Biochemist: The target is a Mycobacterium base excision DNA repair protein of the HhH-GPD family, or possibly one domain of it. Its site is a largely hydrophobic patch of helices and loops.

The target sequence is MWPAGEPDGNELLRRLKGLPGFGEQKARIFLALLGKQYGVTPKGWQVAAGEFGQPGTYLSVADIVDAGSLGQVRSHKRQRKAAAKAEGKAPT

The starting antibody Fv is VH: QVQLQQSGTELKKPGASVKISCKATGYKFLISFMEWIKQRPGHGLEWIGEILPLFGSINYNENFKGKATFTANTSSNTVYMQLSSLTSEDSAVYYCARRDLFGPMDYWGQGTLVTVSA VL: DIVMTQSQKFMSTSVGDRVSVTCKASQNVGYDLAWYQEKPGQSPKTLIYSATSRYSGVPDRFTGSASGTDFTLTITNVQSEDLAEYFCQQYYSSSKTFGGGTKLEIK

Folding the sequences together gives this model.
């Protein structure tokens, strides 16, 4: 029962942001996961997913396929968390 | 083929708790919502809430906040619902059901009968 | 919460007949409406999604329709196996709600 009307990447992102608890970042990560790991690749999905849609990166769960990539994603998240704390911002 | 296998019948006393399992096979567990539905005779179907296993995101029906708690074990593709502080009003058949992100329930478990009696 | 009302709790019909099960939403739900069939002793099954679309394997004698907030499940050429309780459900809001159900008896 995947969405009727074959939405493009931006429309799919809009629909994802309508899900409970989905803000901009979660929606982009989920869109990236759908494209990278589940073969759901509507037109423009990589651009719509922003930084998370970029291939060859280790930014989110969308990039986790094994223990190595898990480690790289965790390292990135720790670096972001540390950088946000140094600037007095809440981590994302 | 999609299958949702629920744990068996539960007989409980008032004040106890119960944990019902729903094991999923045949679909993409992490990216589909798992729904829980209550059915009492004469009261029809009542939506309890849902969990999206990927993020552990939970959306409860307000009427069940504090009553129902969802968890998931992603290594066994199993979702659990715990019902606390049981009363006779909790006697019902409970269903798990899968839905896609934007659709209705499309596959239902076989149901779990919970009976609460003194 | 969006209230879904099935005003007829019980309907009786005969094999070969046409019957319509109705459902009214308390507010606009667009086409985000489903119909479920629950036969005695079985789990519910989804018949209709998006108000008018049949699930795979559902006979074409089952038809969903919508007019504003009024939704109808029409069964033509009713068969004895259609003995069931029928529920509508909106999935427009994050808080899903069901109609109270309509039990269809086949004579």
């Amino acid at each position: 029962m995947w969405p009727a009307g074959e939405p493009d990447g931006n429309e799919l992102l809009r629909r994802l942001k309508g899900l409970p608890g989905f803000g901009e970042q979660k929606a982009r990560i989920f869109l990236a996961l759908l494209g990278k790991q589940y073969g759901v690749t509507p037109k423009g999905w990589q651009v719509a997913a922003g930084e998370f849609g970029q291939p060859g990166t280790y930014l989110s769960v969308a990039d986790i396929v094994d223990a190595g990539s898990l480690g790289q994603v965790r390292s990135h998240k720790r670096q972001r968390k540390a950088a946000a704390k140094a600037e007095g911002k809440a981590p994302t | 083929q999609v299958q949702l296998q629920q744990s068996g019948t539960e007989l409980k006393k008032p004040g106890a708790s119960v944990k019902i399992s729903c094991k999923a096979t045949g679909y993409k567990f992490l990216i589909s919502f798992m729904e829980w539905i209550k059915q009492r005779p004469g009261h029809g179907l009542e939506w309890i809430g849902e969990i999206l296993p990927l993020f552990g995101s939970i959306n409860y029906n307000e009427n069940f906040k504090g009553k129902a708690t969802f968890t998931a074990n992603t290594s066994s593709n199993t979702v659990y619902m715990q019902l606390s502080s049981l009363t006779s009003e909790d006697s019902a058949v409970y269903y798990c059901a899968r839905r896609d992100l934007f659709g209705p329930m499309d596959y239902w478990g076989q149901g779990t009968l919970v009976t609460v009696s003194a | 919460d969006i209230v879904m009302t099935q005003s007829q709790k019980f309907m009786s019909t005969s094999v070969g007949d046409r019957v319509s099960v109705t459902c009214k939403a308390s507010q606009n739900v667009g086409y985000d409406l489903a119909w479920y069939q629950e036969k005695p002793g079985q789990s519910p099954k989804t018949l209709i999604y998006s108000a008018t679309s049949r699930y795979s394997g559902v006979p074409d004698r089952f038809t969903g329709s919508a007019s504003g907030t009024d939704f109808t499940l029409t069964i033509t050429n009713v068969q004895s196996e259609d003995l069931a309780e029928y529920f509508c459900q909106q999935y427009y809001s994050s808080s899903k709600t069901f109609g109270g159900g309509t039990k269809l008896e086949i004579k």

Structural biologist: Structures and effects here all come from computational prediction, with nothing measured in a lab. Numbering is sequential along each chain. Antibody residues are marked heavy or light, and the rest are the target's. Each step is compared with the incumbent, the best design so far.

Biochemist: We begin with heavy serine 57 to tyrosine and heavy asparagine 59 to serine. The serine grazes Lys26, and the asparagine rests on Pro20. Is predicted binding tighter?

Structural biologist: No, far weaker. The model cannot place the antibody reliably, so no contacts explain why.

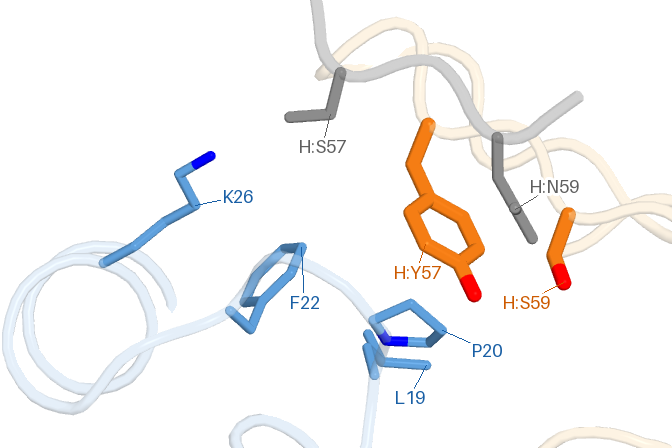
Heavy serine 57 to tyrosine and asparagine 59 to serine near Pro20 and Lys26, with old side chains gray, new ones orange and target residues blue. These views use one predicted model apiece and draw its polar contacts as dashes; the description keeps to bonds found in a majority of the models.

Biochemist: Next come heavy serine 57 to glycine, leucine 101 to tyrosine and proline 104 to glutamate. The serine grazes Lys26, the leucine meets Trp2, Leu19 and Phe30, and the proline has no steady partner. Is binding affected?

Structural biologist: It seems so: predicted binding weakens greatly. The pose is again uncertain, and no single edit can be blamed.

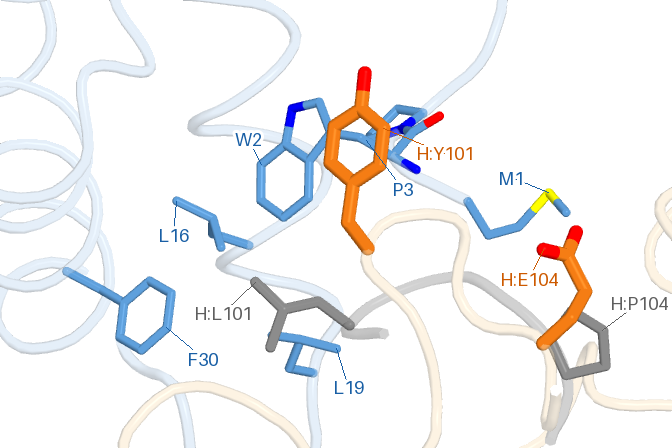
Heavy leucine 101 to tyrosine and proline 104 to glutamate, overlaid on the earlier pose near Trp2, Leu19 and Phe30.

Biochemist: Do heavy serine 57 to asparagine and aspartate 100 to tyrosine compromise binding? The serine is still beside Lys26, and the aspartate hydrogen-bonds to Met1's backbone.

Structural biologist: They are predicted to strengthen it, giving a new incumbent. Heavy Asn57 hydrogen-bonds to Lys26 and Pro20's backbone and lies against Phe22, while heavy Tyr100 brushes Leu34 and Val40. The amide probably reaches partners that serine cannot, though either edit may contribute.

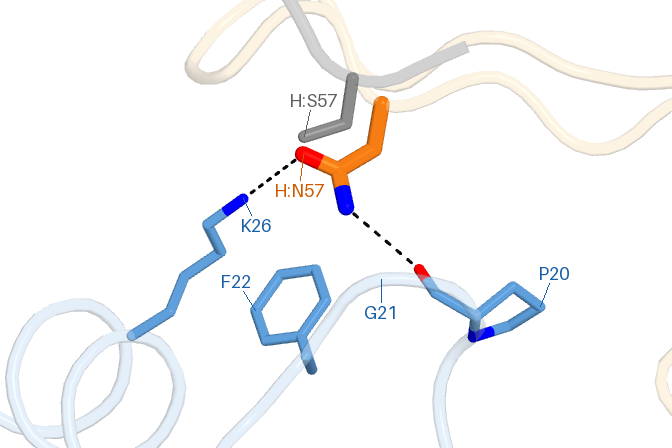
Heavy serine 57 to asparagine beside Pro20, Gly21, Phe22 and Lys26.

Biochemist: Classify heavy tyrosine 100 to lysine, light serine 50 to asparagine and light tyrosine 92 to phenylalanine. The heavy tyrosine brushes Leu34 and Val40, and neither light residue has a steady contact.

Structural biologist: Predicted binding is decreased. Heavy Lys100 meets Met1 instead, light Asn50 skims Pro3 and Ala4, and light Phe92 finds no partner. A charge may suit the Leu34 and Val40 patch poorly.

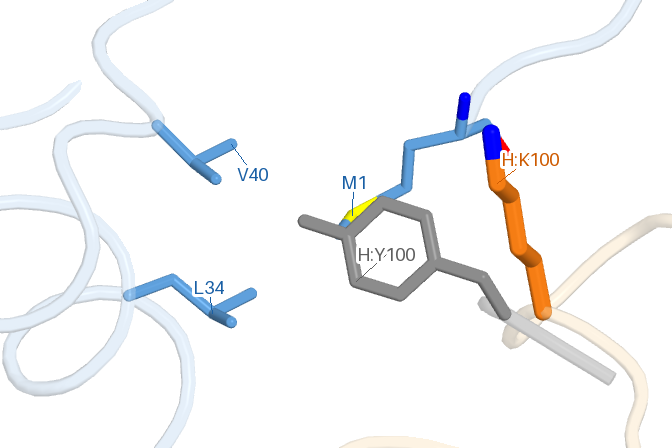
Heavy tyrosine 100 to lysine with Met1, Leu34 and Val40.

Biochemist: Are heavy isoleucine 31 to valine, heavy tyrosine 100 to phenylalanine and light tyrosine 55 to alanine bad news? The isoleucine touches Phe30, Leu34 and Tyr38, the heavy tyrosine skims Leu34 and Val40, and the light one lacks a steady contact.

Structural biologist: Good news: predicted binding rises, and all three carry forward. Heavy Val31 adds Leu33, heavy Phe100 settles against Leu34 and Val40, and light Ala55 grazes Met1. Closer nonpolar packing is a plausible reason.

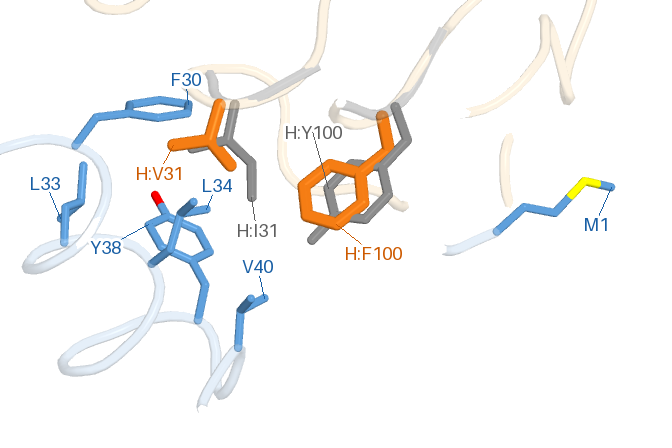
Heavy isoleucine 31 to valine and tyrosine 100 to phenylalanine among Phe30, Leu33, Leu34, Tyr38 and Val40.

Biochemist: Take heavy phenylalanine 55 to tyrosine and phenylalanine 102 to tryptophan. The first touches Phe22, Lys26 and Phe30, the second Pro3, Leu12, Arg15, Leu16 and Leu19. Does this beat the incumbent?

Structural biologist: No, it is expected to bind far less tightly. Heavy Tyr55 gains a hydrogen bond to Lys26's backbone, but heavy Trp102 loses Pro3 and heavy Leu54 loses Leu33. The larger side chains may disturb the fit.

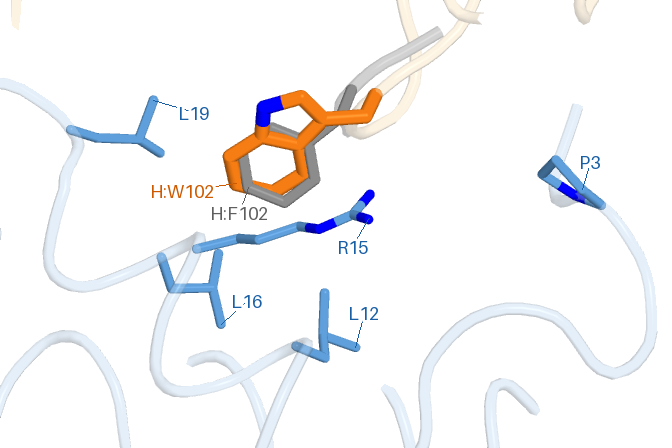
Heavy phenylalanine 102 to tryptophan among Pro3, Leu12, Arg15, Leu16 and Leu19.

Biochemist: Do heavy leucine 54 to valine and glycine 103 to arginine affect binding? The leucine lies on Phe30 and Leu33, and the glycine just reaches Met1.

Structural biologist: Apparently: predicted binding improves, and this becomes the incumbent. Heavy Val54 keeps both partners, heavy Arg103 forms a salt bridge with Glu6, and heavy Phe55 gains Ile29. The charge pair and snugger fit may outweigh lost contacts with Met1 and Pro3.

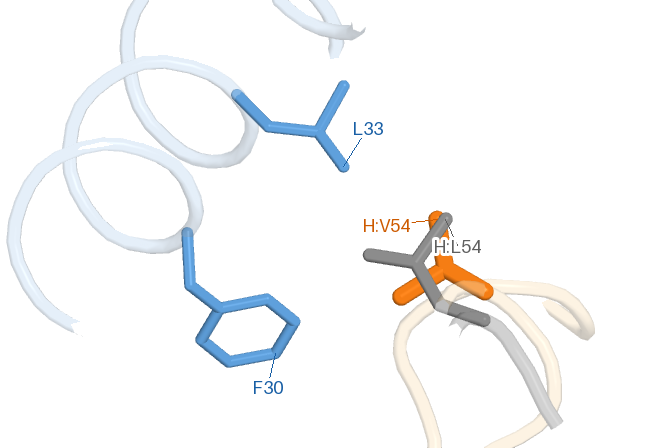
Heavy leucine 54 to valine against Phe30 and Leu33.

Biochemist: Now heavy lysine 28 to valine, phenylalanine 55 to tryptophan and arginine 103 to phenylalanine. The lysine touches Tyr38 and hydrogen-bonds to its backbone, the ring meets Phe22, Lys26, Ile29 and Phe30, and the arginine pairs with Glu6. Is binding compromised?

Structural biologist: Yes, severely, in the prediction. Heavy Val28 and Trp55 keep their neighbors and heavy Phe103 finds Pro3. However, the Tyr38 hydrogen bond, the salt bridge and heavy Asn57's bonds to Gly21 and Lys26 disappear, which probably matters.

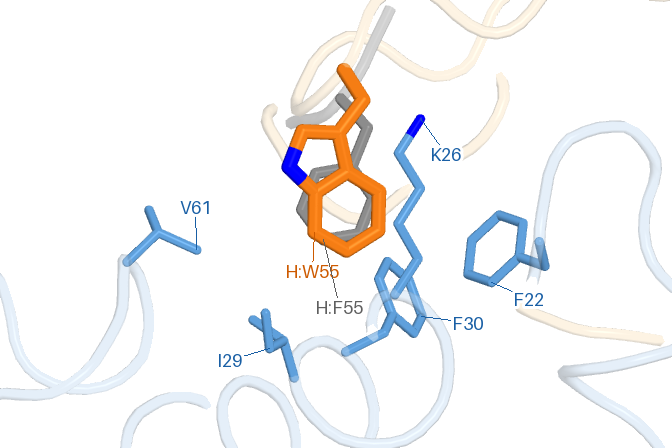
Heavy phenylalanine 55 to tryptophan beside Phe22, Lys26, Ile29 and Phe30.

Biochemist: Classify heavy leucine 52 to glutamate, phenylalanine 55 to glutamate and phenylalanine 100 to aspartate. The first two share Phe22 and Phe30, and the third covers Leu34 and Val40.

Structural biologist: Predicted binding is sharply decreased, with no trustworthy pose. Burying carboxylates against hydrophobic surface is presumably costly, since they must shed water.

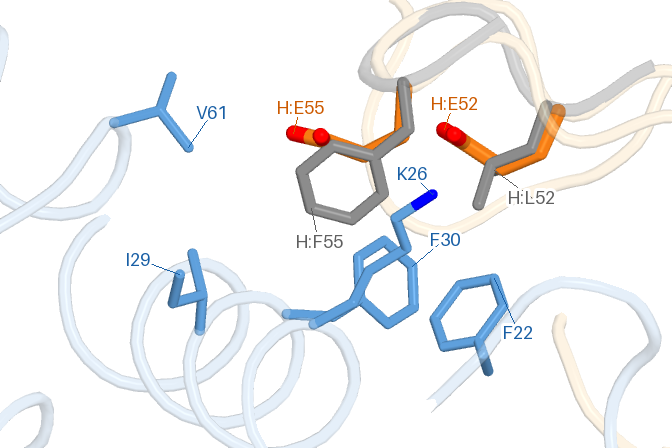
Heavy phenylalanine 55 and leucine 52, each to glutamate, overlaid on the earlier pose near Phe22 and Phe30.

Biochemist: Are heavy leucine 52 to aspartate and valine 54 to threonine bad news? Both touch Phe30, with the leucine also on Phe22 and the valine on Leu33.

Structural biologist: Yes, modelled binding suffers badly. Heavy Asp52 loses Phe30, heavy Thr54 loses Leu33, and heavy Asn57 drops its bond to Pro20. A charge beside the target's phenylalanines is a likely culprit, though it isn't isolated.

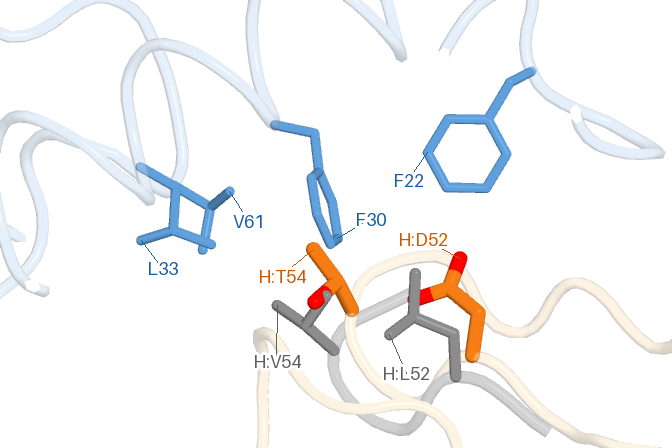
Heavy valine 54 to threonine and leucine 52 to aspartate near Phe22, Phe30 and Leu33.

Biochemist: Consider heavy leucine 30 to valine, phenylalanine 55 to tyrosine and leucine 101 to phenylalanine. These respectively graze Tyr38, lie between Phe22 and Phe30, and touch Trp2. Is binding tighter?

Structural biologist: No, it is predicted to be much looser, and the placement is too uncertain to interpret. Enlarging heavy Phe55 does again accompany a loss.

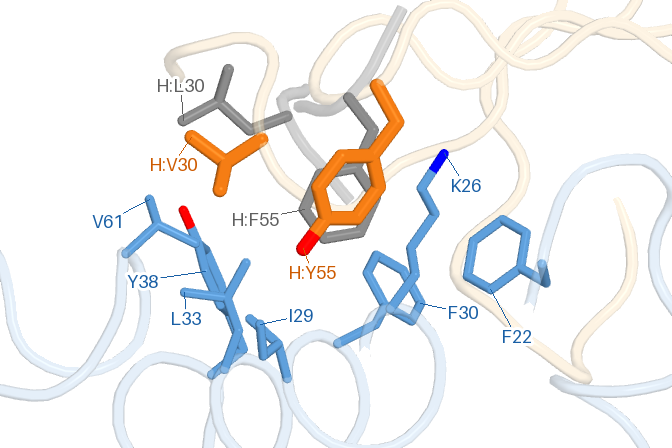
Heavy phenylalanine 55 to tyrosine and leucine 30 to valine near Phe22, Phe30 and Tyr38.

Biochemist: Do heavy valine 54 to glutamine and light serine 94 to aspartate affect binding? The valine contacts Phe30 and Leu33, and the serine Pro20.

Structural biologist: They don't appear to in the model, so the incumbent stays. Heavy Gln54 keeps only Leu33, and light Asp94 stays on Pro20. Both positions may be exposed enough to accept polar groups.

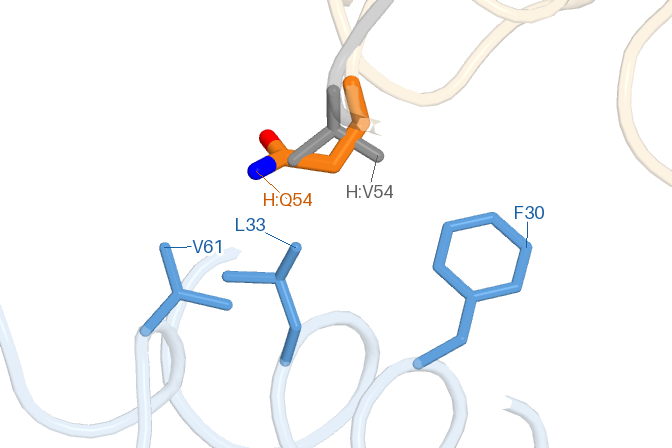
Heavy valine 54 to glutamine beside Phe30 and Leu33.

Biochemist: Do heavy asparagine 59 to arginine and leucine 101 to glycine compromise binding? They start against Pro20 and Trp2, respectively.

Structural biologist: Yes, the predicted loss is large. Heavy Arg59 keeps Pro20, but heavy Gly101 hardly reaches Trp2, and light Ser94 loses Pro20. Glycine may remove packing and loosen the loop.

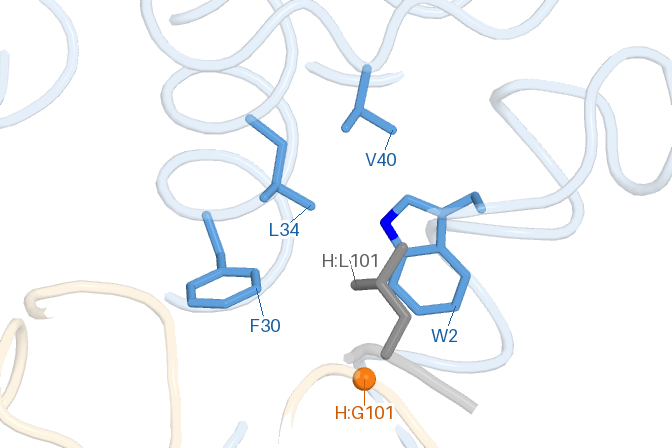
Heavy leucine 101 to glycine near Trp2, Phe30, Leu34 and Val40.

Biochemist: Classify heavy phenylalanine 100 to glycine and arginine 103 to tyrosine. The ring covers Leu34 and Val40, and the arginine pairs with Glu6.

Structural biologist: Expected binding is greatly decreased. Heavy Gly100 only skims Met1. Heavy Tyr103 lies along Met1, Trp2 and Pro3 and hydrogen-bonds to Trp2's backbone, which apparently cannot replace the lost packing and salt bridge.

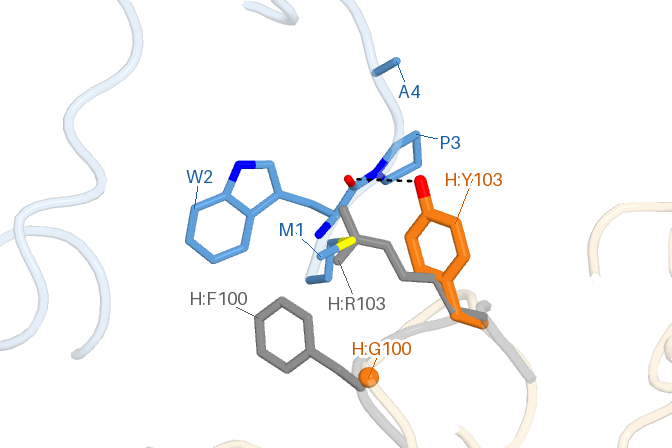
Heavy arginine 103 to tyrosine and phenylalanine 100 to glycine near Met1, Trp2 and Pro3, with the old binder overlaid on the new pose.

Biochemist: Are heavy phenylalanine 55 to threonine and light serine 94 to asparagine bad news? The ring touches Phe22, Lys26, Ile29 and Phe30, and the serine Pro20.

Structural biologist: It's neutral news: predicted binding holds, and the incumbent stays. Heavy Thr55 merely brushes Phe22 and Lys26, while light Asn94 adds a hydrogen bond to Gly18's backbone. Either the ring is dispensable or that bond compensates.

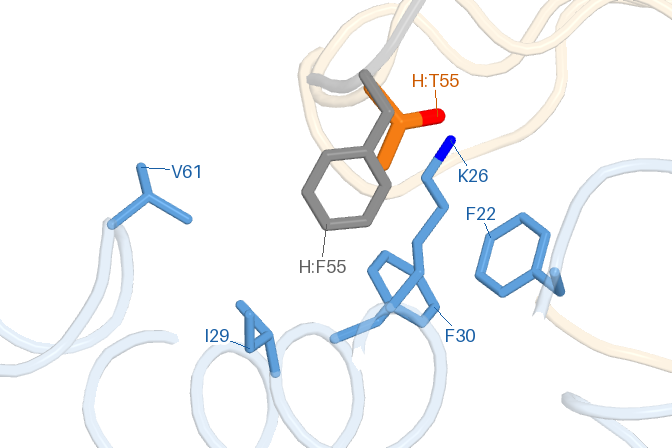
Heavy phenylalanine 55 to threonine near Phe22, Lys26, Ile29 and Phe30.

Biochemist: Take heavy asparagine 57 to arginine, heavy leucine 101 to glutamine and light serine 94 to phenylalanine. The asparagine hydrogen-bonds to Pro20, Gly21 and Lys26, the leucine touches Trp2, and the serine Pro20. Is binding tighter?

Structural biologist: No, far weaker by prediction. Heavy Arg57 keeps only the Pro20 hydrogen bond and sits near Lys26, where like charges probably repel. Heavy Gln101 loses Trp2, while light Phe94 stays on Pro20.

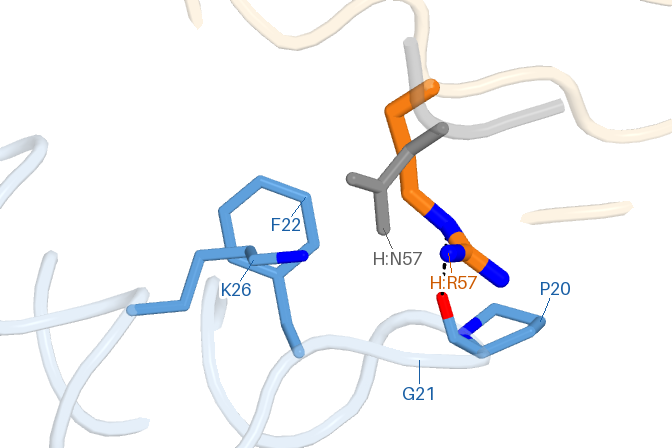
Heavy asparagine 57 to arginine beside Pro20, Gly21, Phe22 and Lys26.

Biochemist: Which design comes out best?

Structural biologist: The one from the seventh step, with a confidently modelled interface and far better predicted binding than the start. It carries heavy Val31, Val54, Asn57, Phe100 and Arg103, plus light Ala55.

Its sequence is VH: QVQLQQSGTELKKPGASVKISCKATGYKFLVSFMEWIKQRPGHGLEWIGEILPVFGNINYNENFKGKATFTANTSSNTVYMQLSSLTSEDSAVYYCARRFLFRPMDYWGQGTLVTVSA VL: DIVMTQSQKFMSTSVGDRVSVTCKASQNVGYDLAWYQEKPGQSPKTLIYSATSRASGVPDRFTGSASGTDFTLTITNVQSEDLAEYFCQQYYSSSKTFGGGTKLEIK

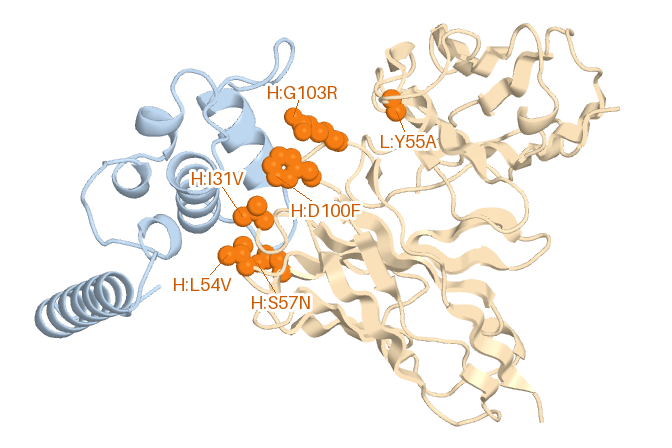
The final complex, with the target pale blue, the binder pale orange and the side chains changed from the start as orange spheres.

Biochemist: So what does this target want?

Structural biologist: The predictions favor a hydrophobic center, although grouped edits leave individual credit uncertain. Heavy Val31 and Leu52 lie against Phe30, heavy Phe100 covers Leu34 and Val40, heavy Leu101 meets Trp2, and heavy Phe102 sits among Leu12, Leu16 and Leu19. Around that center they favor matched polar partners: heavy Asn57 for Lys26 and the Pro20 loop, heavy Arg103 for Glu6, and heavy Lys28 for Tyr38's backbone.

Heavy 54 and light 94 accept some polar replacements, and heavy 55 can shrink, at least alongside light Asn94. The predictions argue against larger rings at heavy 55 or 102, charges at heavy 52 or 100, replacing heavy Leu101, and a positive charge facing Lys26.